# Shaping an antibody interface against TusB

An arginine projected from a helix of the target, with a lysine one turn along and an aspartate in a nearby loop. The target was TusB, a sulfurtransferase complex subunit from Gammaproteobacteria, and the binder was an antibody Fv. All structures and binding outcomes described here were computed, not measured.

Target sequence: MILHTINKPAALRLCEKLIQADDQVILIEEGVYLANTDMPGEVSVICTDAMARGWDVGDVKQIDYAEFVSLTVQAEKVCNWF

Starting antibody: VH: EVKLHQSGAELVNPGASVKISCKAPGYTRSLGFIEWVKQRPGHGLEWIGEILPDLGLINYNEKFKDKATFTADTSSNTAYMQLSSLTSDDSAVYYCAKQTFNYWGQGTTVTVSS VL: DIELTQSPSSMYASLGERVTITCKASQDIDEFINWFQQKPGKSPKTLIYHADLLHDGVPSRFSGSGSGQDYSLIISSLEFEDMGIYYCLQYRDTPLTFGGGTKLELK

This is the structural model for those sequences.
């Protein structure tokens, strides 16, 4: 399982072709604004980052930082797109 | 394979405007970044700018910021580029591309009459 | 702006030859580079993305390599259909920039 972290909308240009359908995608910081767009992969958003920015993430799965750390430990490879 | 379809060739007078469309098939993912590129005969490729339609995020190449205007209609999977105040230097083939140039449109030739 | 210096600007090669085209960036682009082929009258066609990944449907004789500022497109055994102009593009930073192109002609 490959884990992708995206921290801002512009980083999508760097990575959107590299994300496979069964990869995990975690939206953090300003990346939460990509929630509810047509993102590749299995998308989750950091709840506190969305709340801090007042961003409605719709039906996108929300996780906390403890769950994010757990996913990072489980991942075969982690790619950060900052 | 994603194929982008662009509007047809334009023959226009100096000073006019033209609007070029770029449509992705309706069965594909929505528009990510759409890139716009200019190619003149004997010149290479020039990046005009990009739009991320779902967020309205637009980056223009400074060289083209007063020439090109990007819009998009996400419901029809169509992006648009309007070129204004056309001169002979604007005669070129214009391309759209998606997924950071992994898919290209067929090109739109714009000819500004002399 | 990040400048891409593409070499050579043109070349002749024989069928079956190994062809190498290089692209040097003015600063580190961290493998955010694509390679394209353009035939006369046609739009560019993607060959390689992210420095070394083969785009779907592209023959395996095409490959890419490099890191930092120095990148290459390699055709392991040239075929007749490989004639055209080859371009590199960096997408690390805006404005996105293309190399000047390499015209490849069959001898």
């Amino acid at each position: 399982m490959i884990l992708h972290t995206i921290n801002k909308p512009a980083a999508l240009r760097l990575c959107e072709k590299l994300i496979q359908a069964d990869d995990q995608v975690i939206l953090i910081e300003e990346g939460v604004y990509l929630a509810n767009t047509d993102m590749p992969g299995e998308v989750s958003v950091i709840c506190t980052d969305a709340m801090a920015r007042g961003w409605d993430v719709g039906d996108v799965k929300q996780i906390d930082y403890a769950e994010f750390v757990s996913l990072t430990v489980q991942a075969e490879k982690v790619c950060n797109w900052f | 394979e994603v194929k982008l379809h662009q509007s047809g060739a334009e023959l226009v007078n100096p000073g006019a405007s033209v609007k070029i469309s770029c449509k992705a098939p309706g069965y594909t993912r929505s528009l990510g970044f759409i890139e716009w590129v200019k190619q003149r005969p004997g010149h290479g490729l020039e990046w005009i700018g990009e739009i991320l339609p779902d967020l309205g995020l637009i980056n223009y190449n400074e060289k083209f910021k007063d020439k090109a205007t990007f819009t998009a209609d996400t419901s029809s999977n169509t992006a648009y580029m309007q070129l204004s105040s056309l001169t002979s230097d604007d005669s070129a083939v214009y391309y759209c591309a998606k997924q950071t140039f992994n898919y290209w449109g067929q090109g739109t030739t714009v000819t500004v009459s002399s | 702006d990040i400048e891409l210096t593409q070499s050579p600007s043109s070349m002749y090669a024989s069928l079956g030859e190994r062809v190498t085209i290089t692209c040097k960036a003015s600063q580190d682009i961290d493998e955010f580079i694509n390679w394209f082929q353009q035939k006369p009258g046609k739009s560019p066609k993607t060959l390689i993305y992210h420095a070394d990944l083969l785009h779907d449907g592209v023959p395996s004789r095409f490959s890419g390599s490099g890191s930092g500022q120095d990148y290459s497109l390699i055709i392991s055994s040239l075929e007749f259909e490989d004639m055209g102009i080859y371009y590199c593009l960096q997408y690390r930073d805006t404005p996105l920039t293309f190399g000047g192109g390499t015209k490849l002609e069959l001898k």

Antibody residues are marked HC (heavy chain) or LC (light chain) and numbered sequentially along each chain; unmarked residues belong to TusB. Each design was built from, and compared with, the best so far, called the parent.

## 1. HC positions 50 and 52

Arginine replaced HC Glu50, which had formed a salt bridge with Arg13, and phenylalanine replaced HC Leu52, which had rested against Leu12. The predicted effect was strongly negative. No reliable pose emerged, but putting a positive charge opposite Arg13 was a plausible cause.

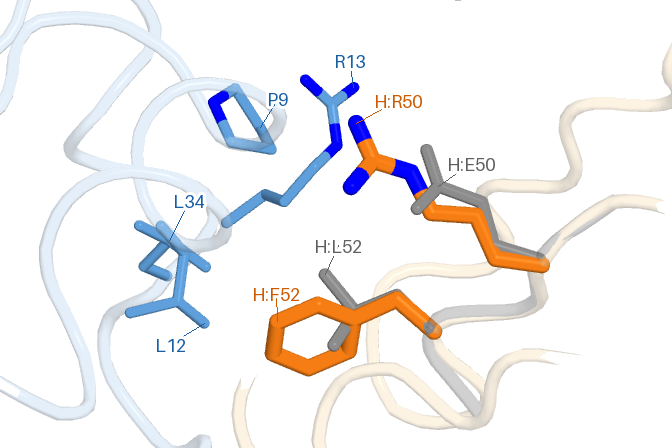
HC Glu50Arg and Leu52Phe, overlaid on the parent's pose near Leu12 and Arg13, with old side chains gray, new ones orange and target residues blue. In every panel, a dashed line is a polar contact in that particular model; the text follows the consensus of the predictions, so the two can differ.

## 2. HC position 54 and LC position 94

This design had asparagine in place of HC Asp54, which lay against Thr37, and isoleucine in place of LC Thr94, which grazed Arg13. The pair was predicted to be harmless. Both new residues touched the target only lightly, suggesting peripheral positions, although HC Arg29 lost its salt bridge with Asp38.

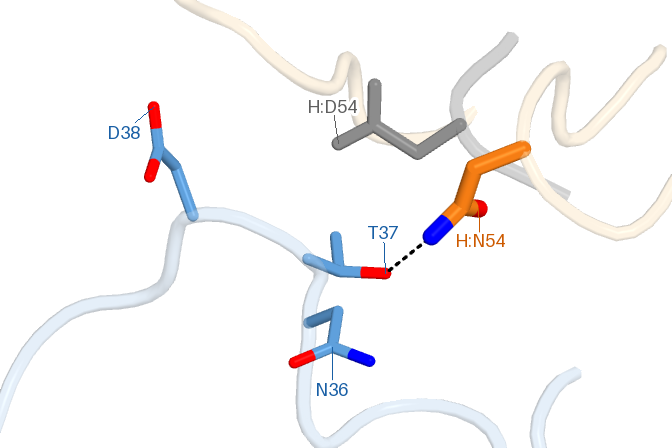
HC Asp54Asn beside Asn36, Thr37 and Asp38.

## 3. LC positions 49 and 96

LC Tyr49, a framework residue covering Lys17 and Leu18, became asparagine, while LC Leu96, against Arg13, became alanine. The design was less likely to bind, by the model. Asparagine hydrogen-bonded to Lys17 but left Leu18, and alanine made no lasting contact. The new bond apparently could not repay the lost packing.

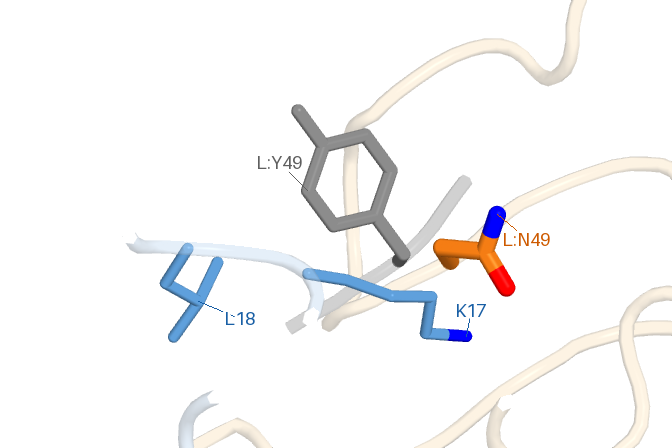
LC Tyr49Asn with Lys17 and Leu18.

## 4. LC positions 49 and 94

Arginine took the place of LC Tyr49, over Lys17 and Leu18, and glutamate that of LC Thr94, at the edge of Arg13. These mutations were predicted to be very harmful. The model found no dependable arrangement, so repulsion between the new arginine and Lys17 remained a conjecture.

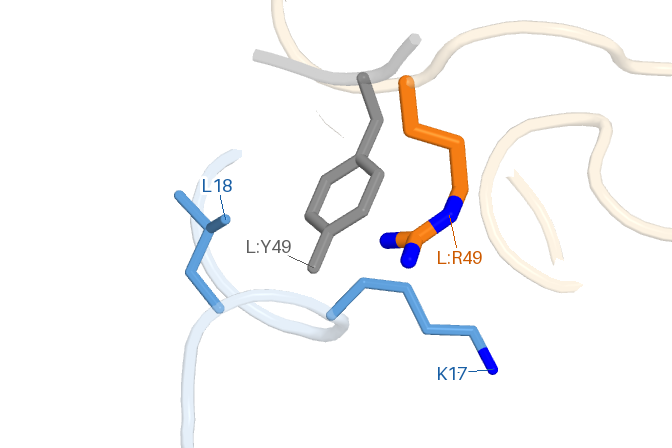
LC Tyr49Arg near Lys17 and Leu18.

## 5. LC positions 49 and 53

Leucine replaced LC Tyr49, against Lys17 and Leu18, and tyrosine replaced LC Leu53, which brushed Leu18. The predicted effect was negative. The leucine met only Lys17 and the tyrosine found no steady partner, so relocating the ring seemed to leave Leu18 less covered.

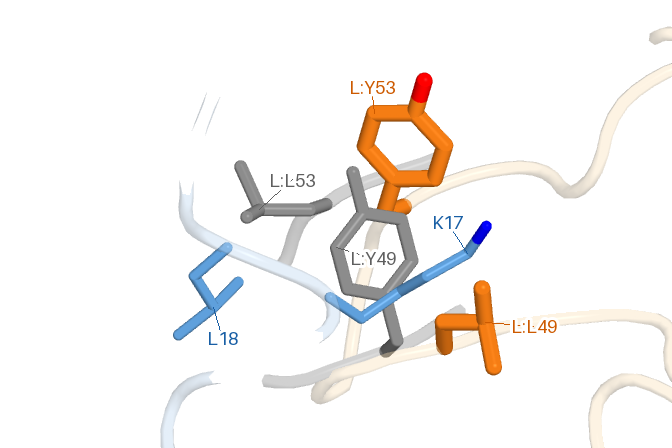
LC Tyr49Leu and Leu53Tyr beside Lys17 and Leu18.

## 6. HC positions 30 and 33

Tyrosine was put in place of HC Ser30, whose backbone hydrogen-bonded to Asp38, and glycine in place of HC Phe33, which contacted Ala10, Leu12 and Arg13. By the model, binding became far less likely. No pose could be trusted, but removing the ring may have left a hollow against the helix.

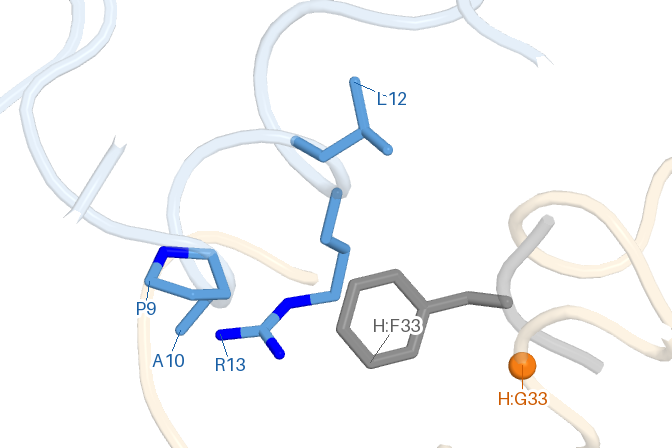
HC Phe33Gly near Ala10, Leu12 and Arg13.

## 7. HC positions 29 and 33

HC Arg29, which paired with Asp38 and bonded to the Met39 backbone, became lysine. HC Phe33, against Ala10, Leu12 and Arg13, became glutamate. The combination was predicted to be harmful. Lysine touched Asp38 without either polar interaction, and glutamate merely skimmed Arg13. Suitable charges apparently could not substitute for side-chain shape.

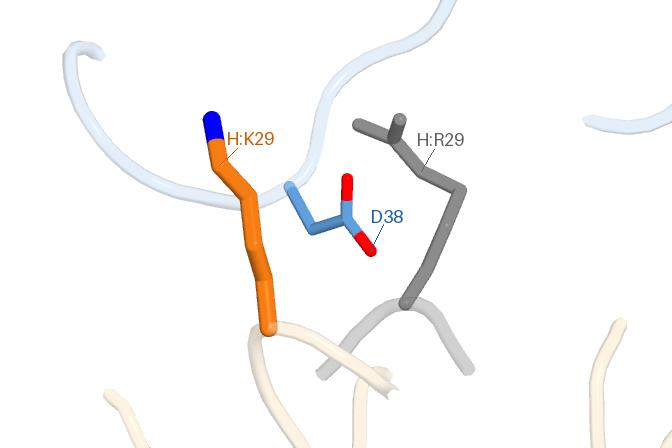
HC Arg29Lys at Asp38, with the parent overlaid on the new pose.

## 8. HC positions 30 and 102

Asparagine replaced HC Ser30, next to Asp38, and serine replaced HC Asn102, which leaned on Lys17. The design was more likely to bind, by the model, and became the parent. Asparagine kept the backbone bond to Asp38, serine added a hydrogen bond to Lys17, and HC Leu31 settled against Thr37, Asp38 and Met39. Either mutation might have driven the gain.

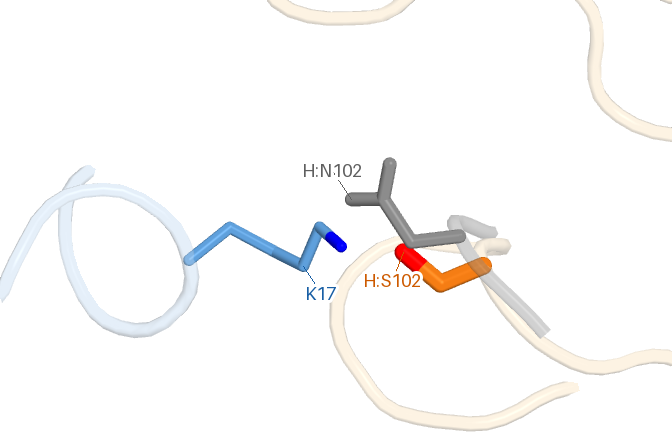
HC Asn102Ser beside Lys17.

## 9. HC position 35 and LC position 91

This design carried isoleucine in place of HC Glu35, at the fringe of Arg13, and alanine in place of LC Tyr91, against Leu14. The predicted effect was severely negative. Isoleucine made no stable contact, alanine scarcely reached the helix, and HC Ser102 lost its bond to Lys17. Removing both packing and negative charge around Arg13 was probably costly.

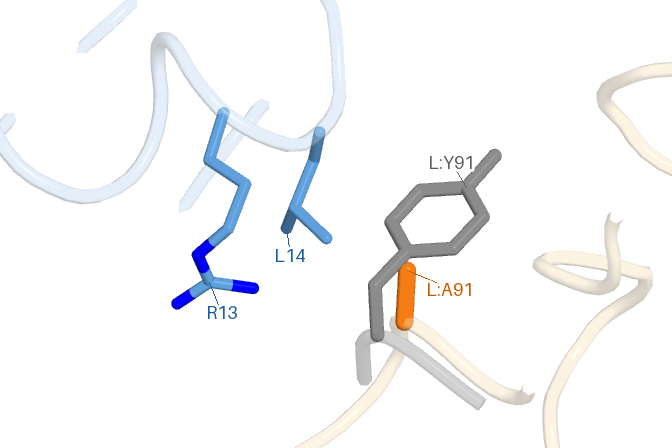
LC Tyr91Ala with Arg13 and Leu14.

## 10. LC positions 55 and 94

Glutamate replaced LC His55, which just reached Lys17, and valine replaced LC Thr94, which just reached Arg13. The mutations were predicted to be helpful, and this design became the parent. Glutamate formed a salt bridge with Lys17, HC Thr100 gained a hydrogen bond to Glu16, and valine stayed marginal. The charge pair was the likelier explanation, though it was never tested alone.

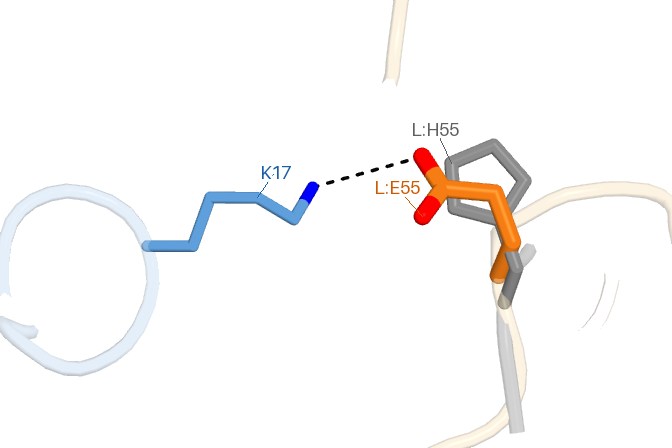
LC His55Glu beside Lys17.

## 11. HC positions 31 and 54

HC Leu31, nestled among Leu12, Thr37, Asp38 and Met39, became phenylalanine, and HC Asp54, now only brushing Thr37, became alanine. The predicted effect was neutral, and the parent was kept. The ring reached Glu16 and Pro40 while alanine took over Thr37, but HC Asn30 lost its bond to Asp38. Gains and losses perhaps cancelled.

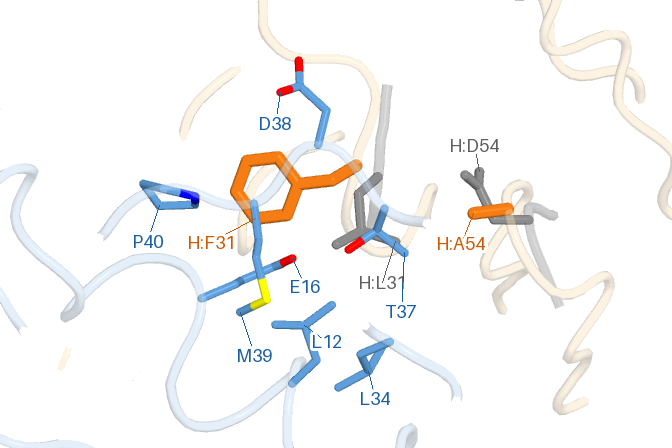
HC Leu31Phe and Asp54Ala among Leu12, Glu16, Thr37, Asp38, Met39 and Pro40.

## 12. LC positions 91 and 96

Glutamate replaced LC Tyr91, now against both Arg13 and Leu14, and aspartate replaced LC Leu96, against Arg13. The exchange was predicted to be harmless but no improvement. The glutamate's backbone hydrogen-bonded to Arg13, and the aspartate formed a salt bridge with it. These may have offset the lost packing and the approach of HC Glu35 to the like-charged Glu16.

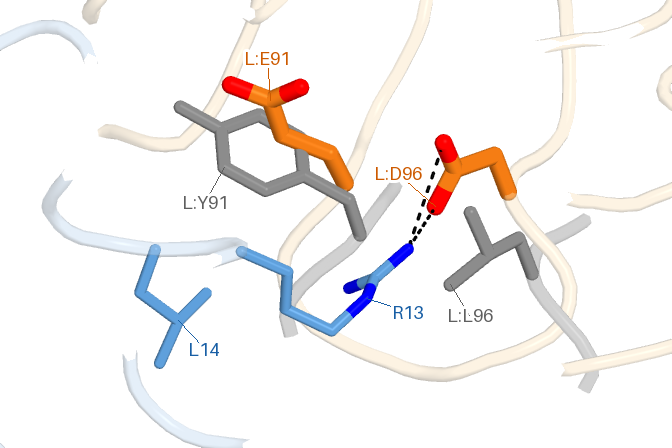
LC Tyr91Glu and Leu96Asp around Arg13 and Leu14.

## 13. LC positions 49 and 91

Isoleucine stood in place of LC Tyr49, on Lys17, and methionine in place of LC Tyr91, on Arg13 and Leu14. By the model, this design was less likely to bind. Contacts with Lys17 and Arg13 persisted, but the packing against Leu14 and the HC Thr100 bond to Glu16 disappeared. Aliphatic chains perhaps covered the helix less well than rings.

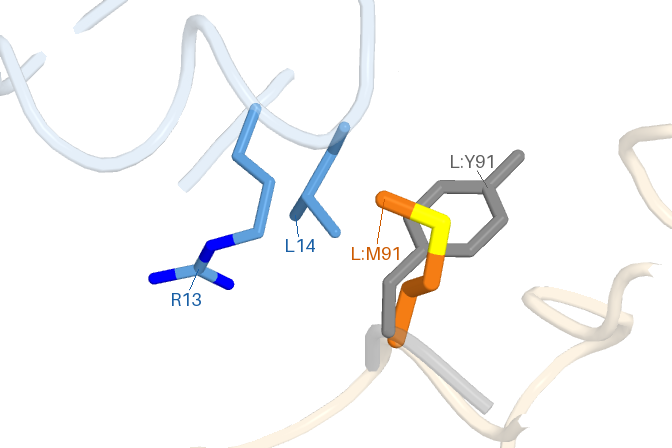
LC Tyr91Met with Arg13 and Leu14.

## 14. HC position 102 and LC position 49

HC Ser102, hydrogen-bonded to Lys17, became valine, and LC Tyr49, against the same lysine, became asparagine. The pair was predicted to be highly harmful. Valine touched Lys17 but had no hydroxyl to bond with, asparagine hardly reached it, and HC Leu31 lost much of its packing. Weakening the hold on Lys17 may have unsettled the wider interface.

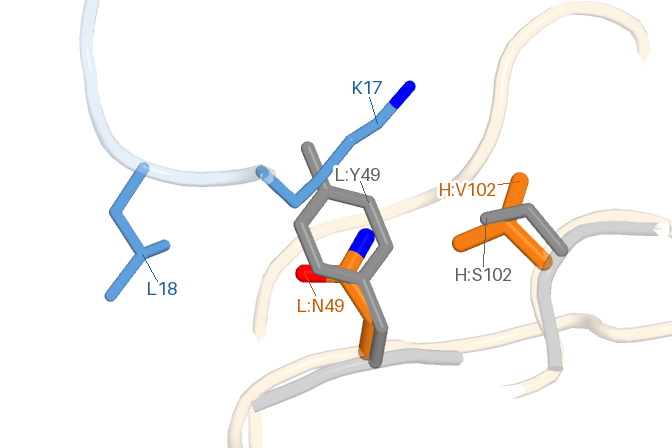
HC Ser102Val and LC Tyr49Asn near Lys17 and Leu18.

## 15. HC positions 52 and 55

Tyrosine replaced HC Leu52, now only grazing Pro9 and Leu12, and isoleucine replaced HC Leu55, against Pro9 and Tyr33. The predicted effect was negative. The tyrosine met Leu12 and Leu34 and hydrogen-bonded to Thr37, but isoleucine lost Tyr33, and HC Arg29 lost its bonds to Asp38 and Met39. The added bulk may have shifted the antibody against that loop.

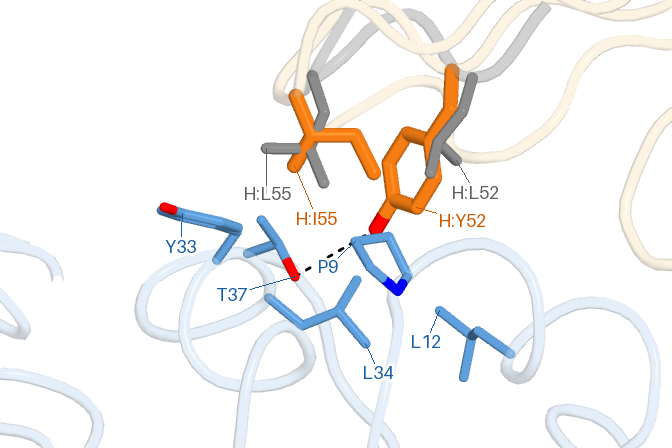
HC Leu52Tyr and Leu55Ile among Pro9, Leu12, Tyr33, Leu34 and Thr37.

## 16. LC positions 32 and 91

This design had tyrosine in place of LC Phe32, against Leu14 and Trp81, and arginine in place of LC Tyr91, against Arg13 and Leu14. It was much less likely to bind, by the model. The tyrosine preserved the old contacts, while the arginine traded packing for hydrogen bonds to the backbone of Arg13 and Leu14. Positive charge beside Arg13 was the likelier liability.

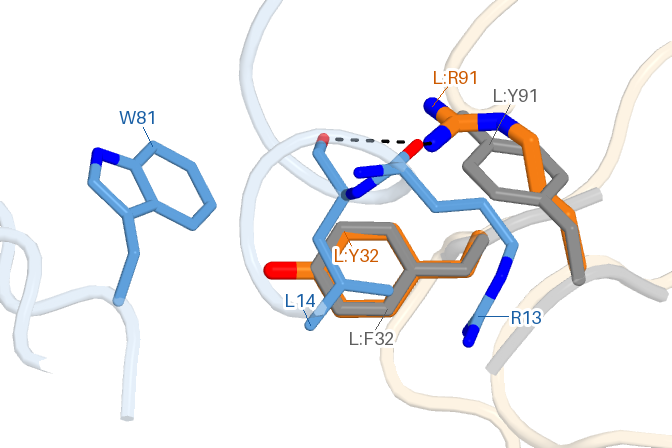
LC Phe32Tyr and Tyr91Arg with Arg13, Leu14 and Trp81.

## 17. HC position 33 and LC position 49

Leucine replaced HC Phe33, against Ala10 and Arg13, and glutamine replaced LC Tyr49, against Lys17. The predicted effect was sharply negative. Leucine lost Ala10, glutamine still touched Lys17, and HC Arg29 lost its hydrogen bonds to the loop backbone. Flat rings probably suited these long basic side chains better.

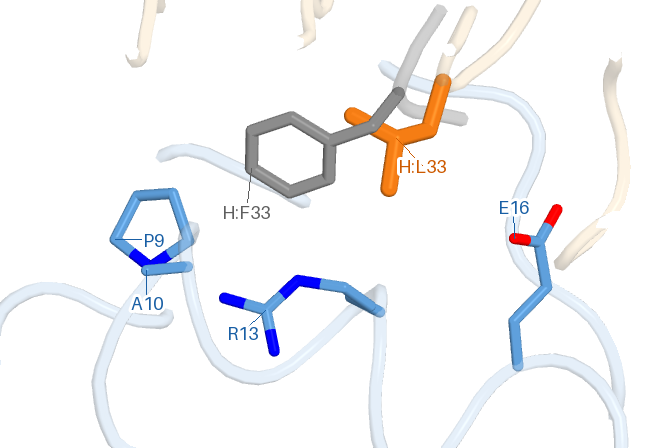
HC Phe33Leu near Pro9, Ala10, Arg13 and Glu16.

## What the predictions favored

Design 10 was the best overall, carrying HC Asn30, HC Ser102, LC Glu55 and LC Val94. It was far more likely to bind than the starting antibody, by the model, although confidence in its interface was moderate.

Final antibody: VH: EVKLHQSGAELVNPGASVKISCKAPGYTRNLGFIEWVKQRPGHGLEWIGEILPDLGLINYNEKFKDKATFTADTSSNTAYMQLSSLTSDDSAVYYCAKQTFSYWGQGTTVTVSS VL: DIELTQSPSSMYASLGERVTITCKASQDIDEFINWFQQKPGKSPKTLIYHADLLEDGVPSRFSGSGSGQDYSLIISSLEFEDMGIYYCLQYRDVPLTFGGGTKLELK

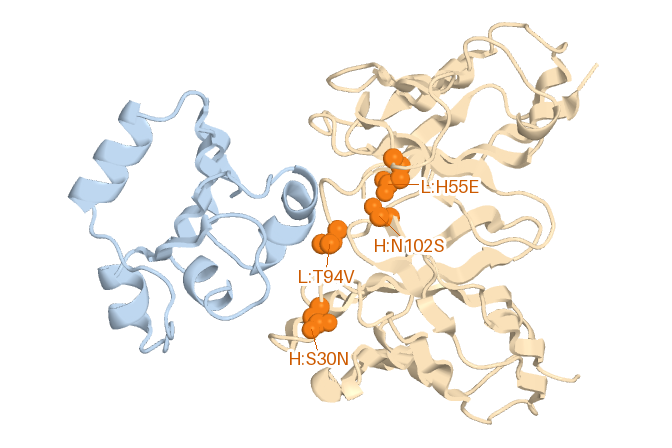
The final complex, with TusB pale blue, the antibody pale orange and side chains differing from the start as orange spheres.

Because mutations came in pairs, preferences at single positions were inferences. The predictions favored surrounding Arg13 and Lys17 with both acids and rings: HC Glu50 and HC Phe33 for the arginine, and LC Glu55 and LC Tyr49 for the lysine, aided by the small hydroxyl side chain of HC Ser102. LC Phe32 and LC Tyr91 covered Leu14, and the latter was replaced without predicted loss only when acids occupied both LC 91 and 96. The Asp38 loop suited arginine at HC 29 and a hydrophobic residue at HC 31, while HC 54 appeared tolerant.

The changes to avoid, by these predictions, were positive charge near Arg13 or Lys17, aromatic bulk at HC 52, and loss of the ring at HC 33 or LC 49.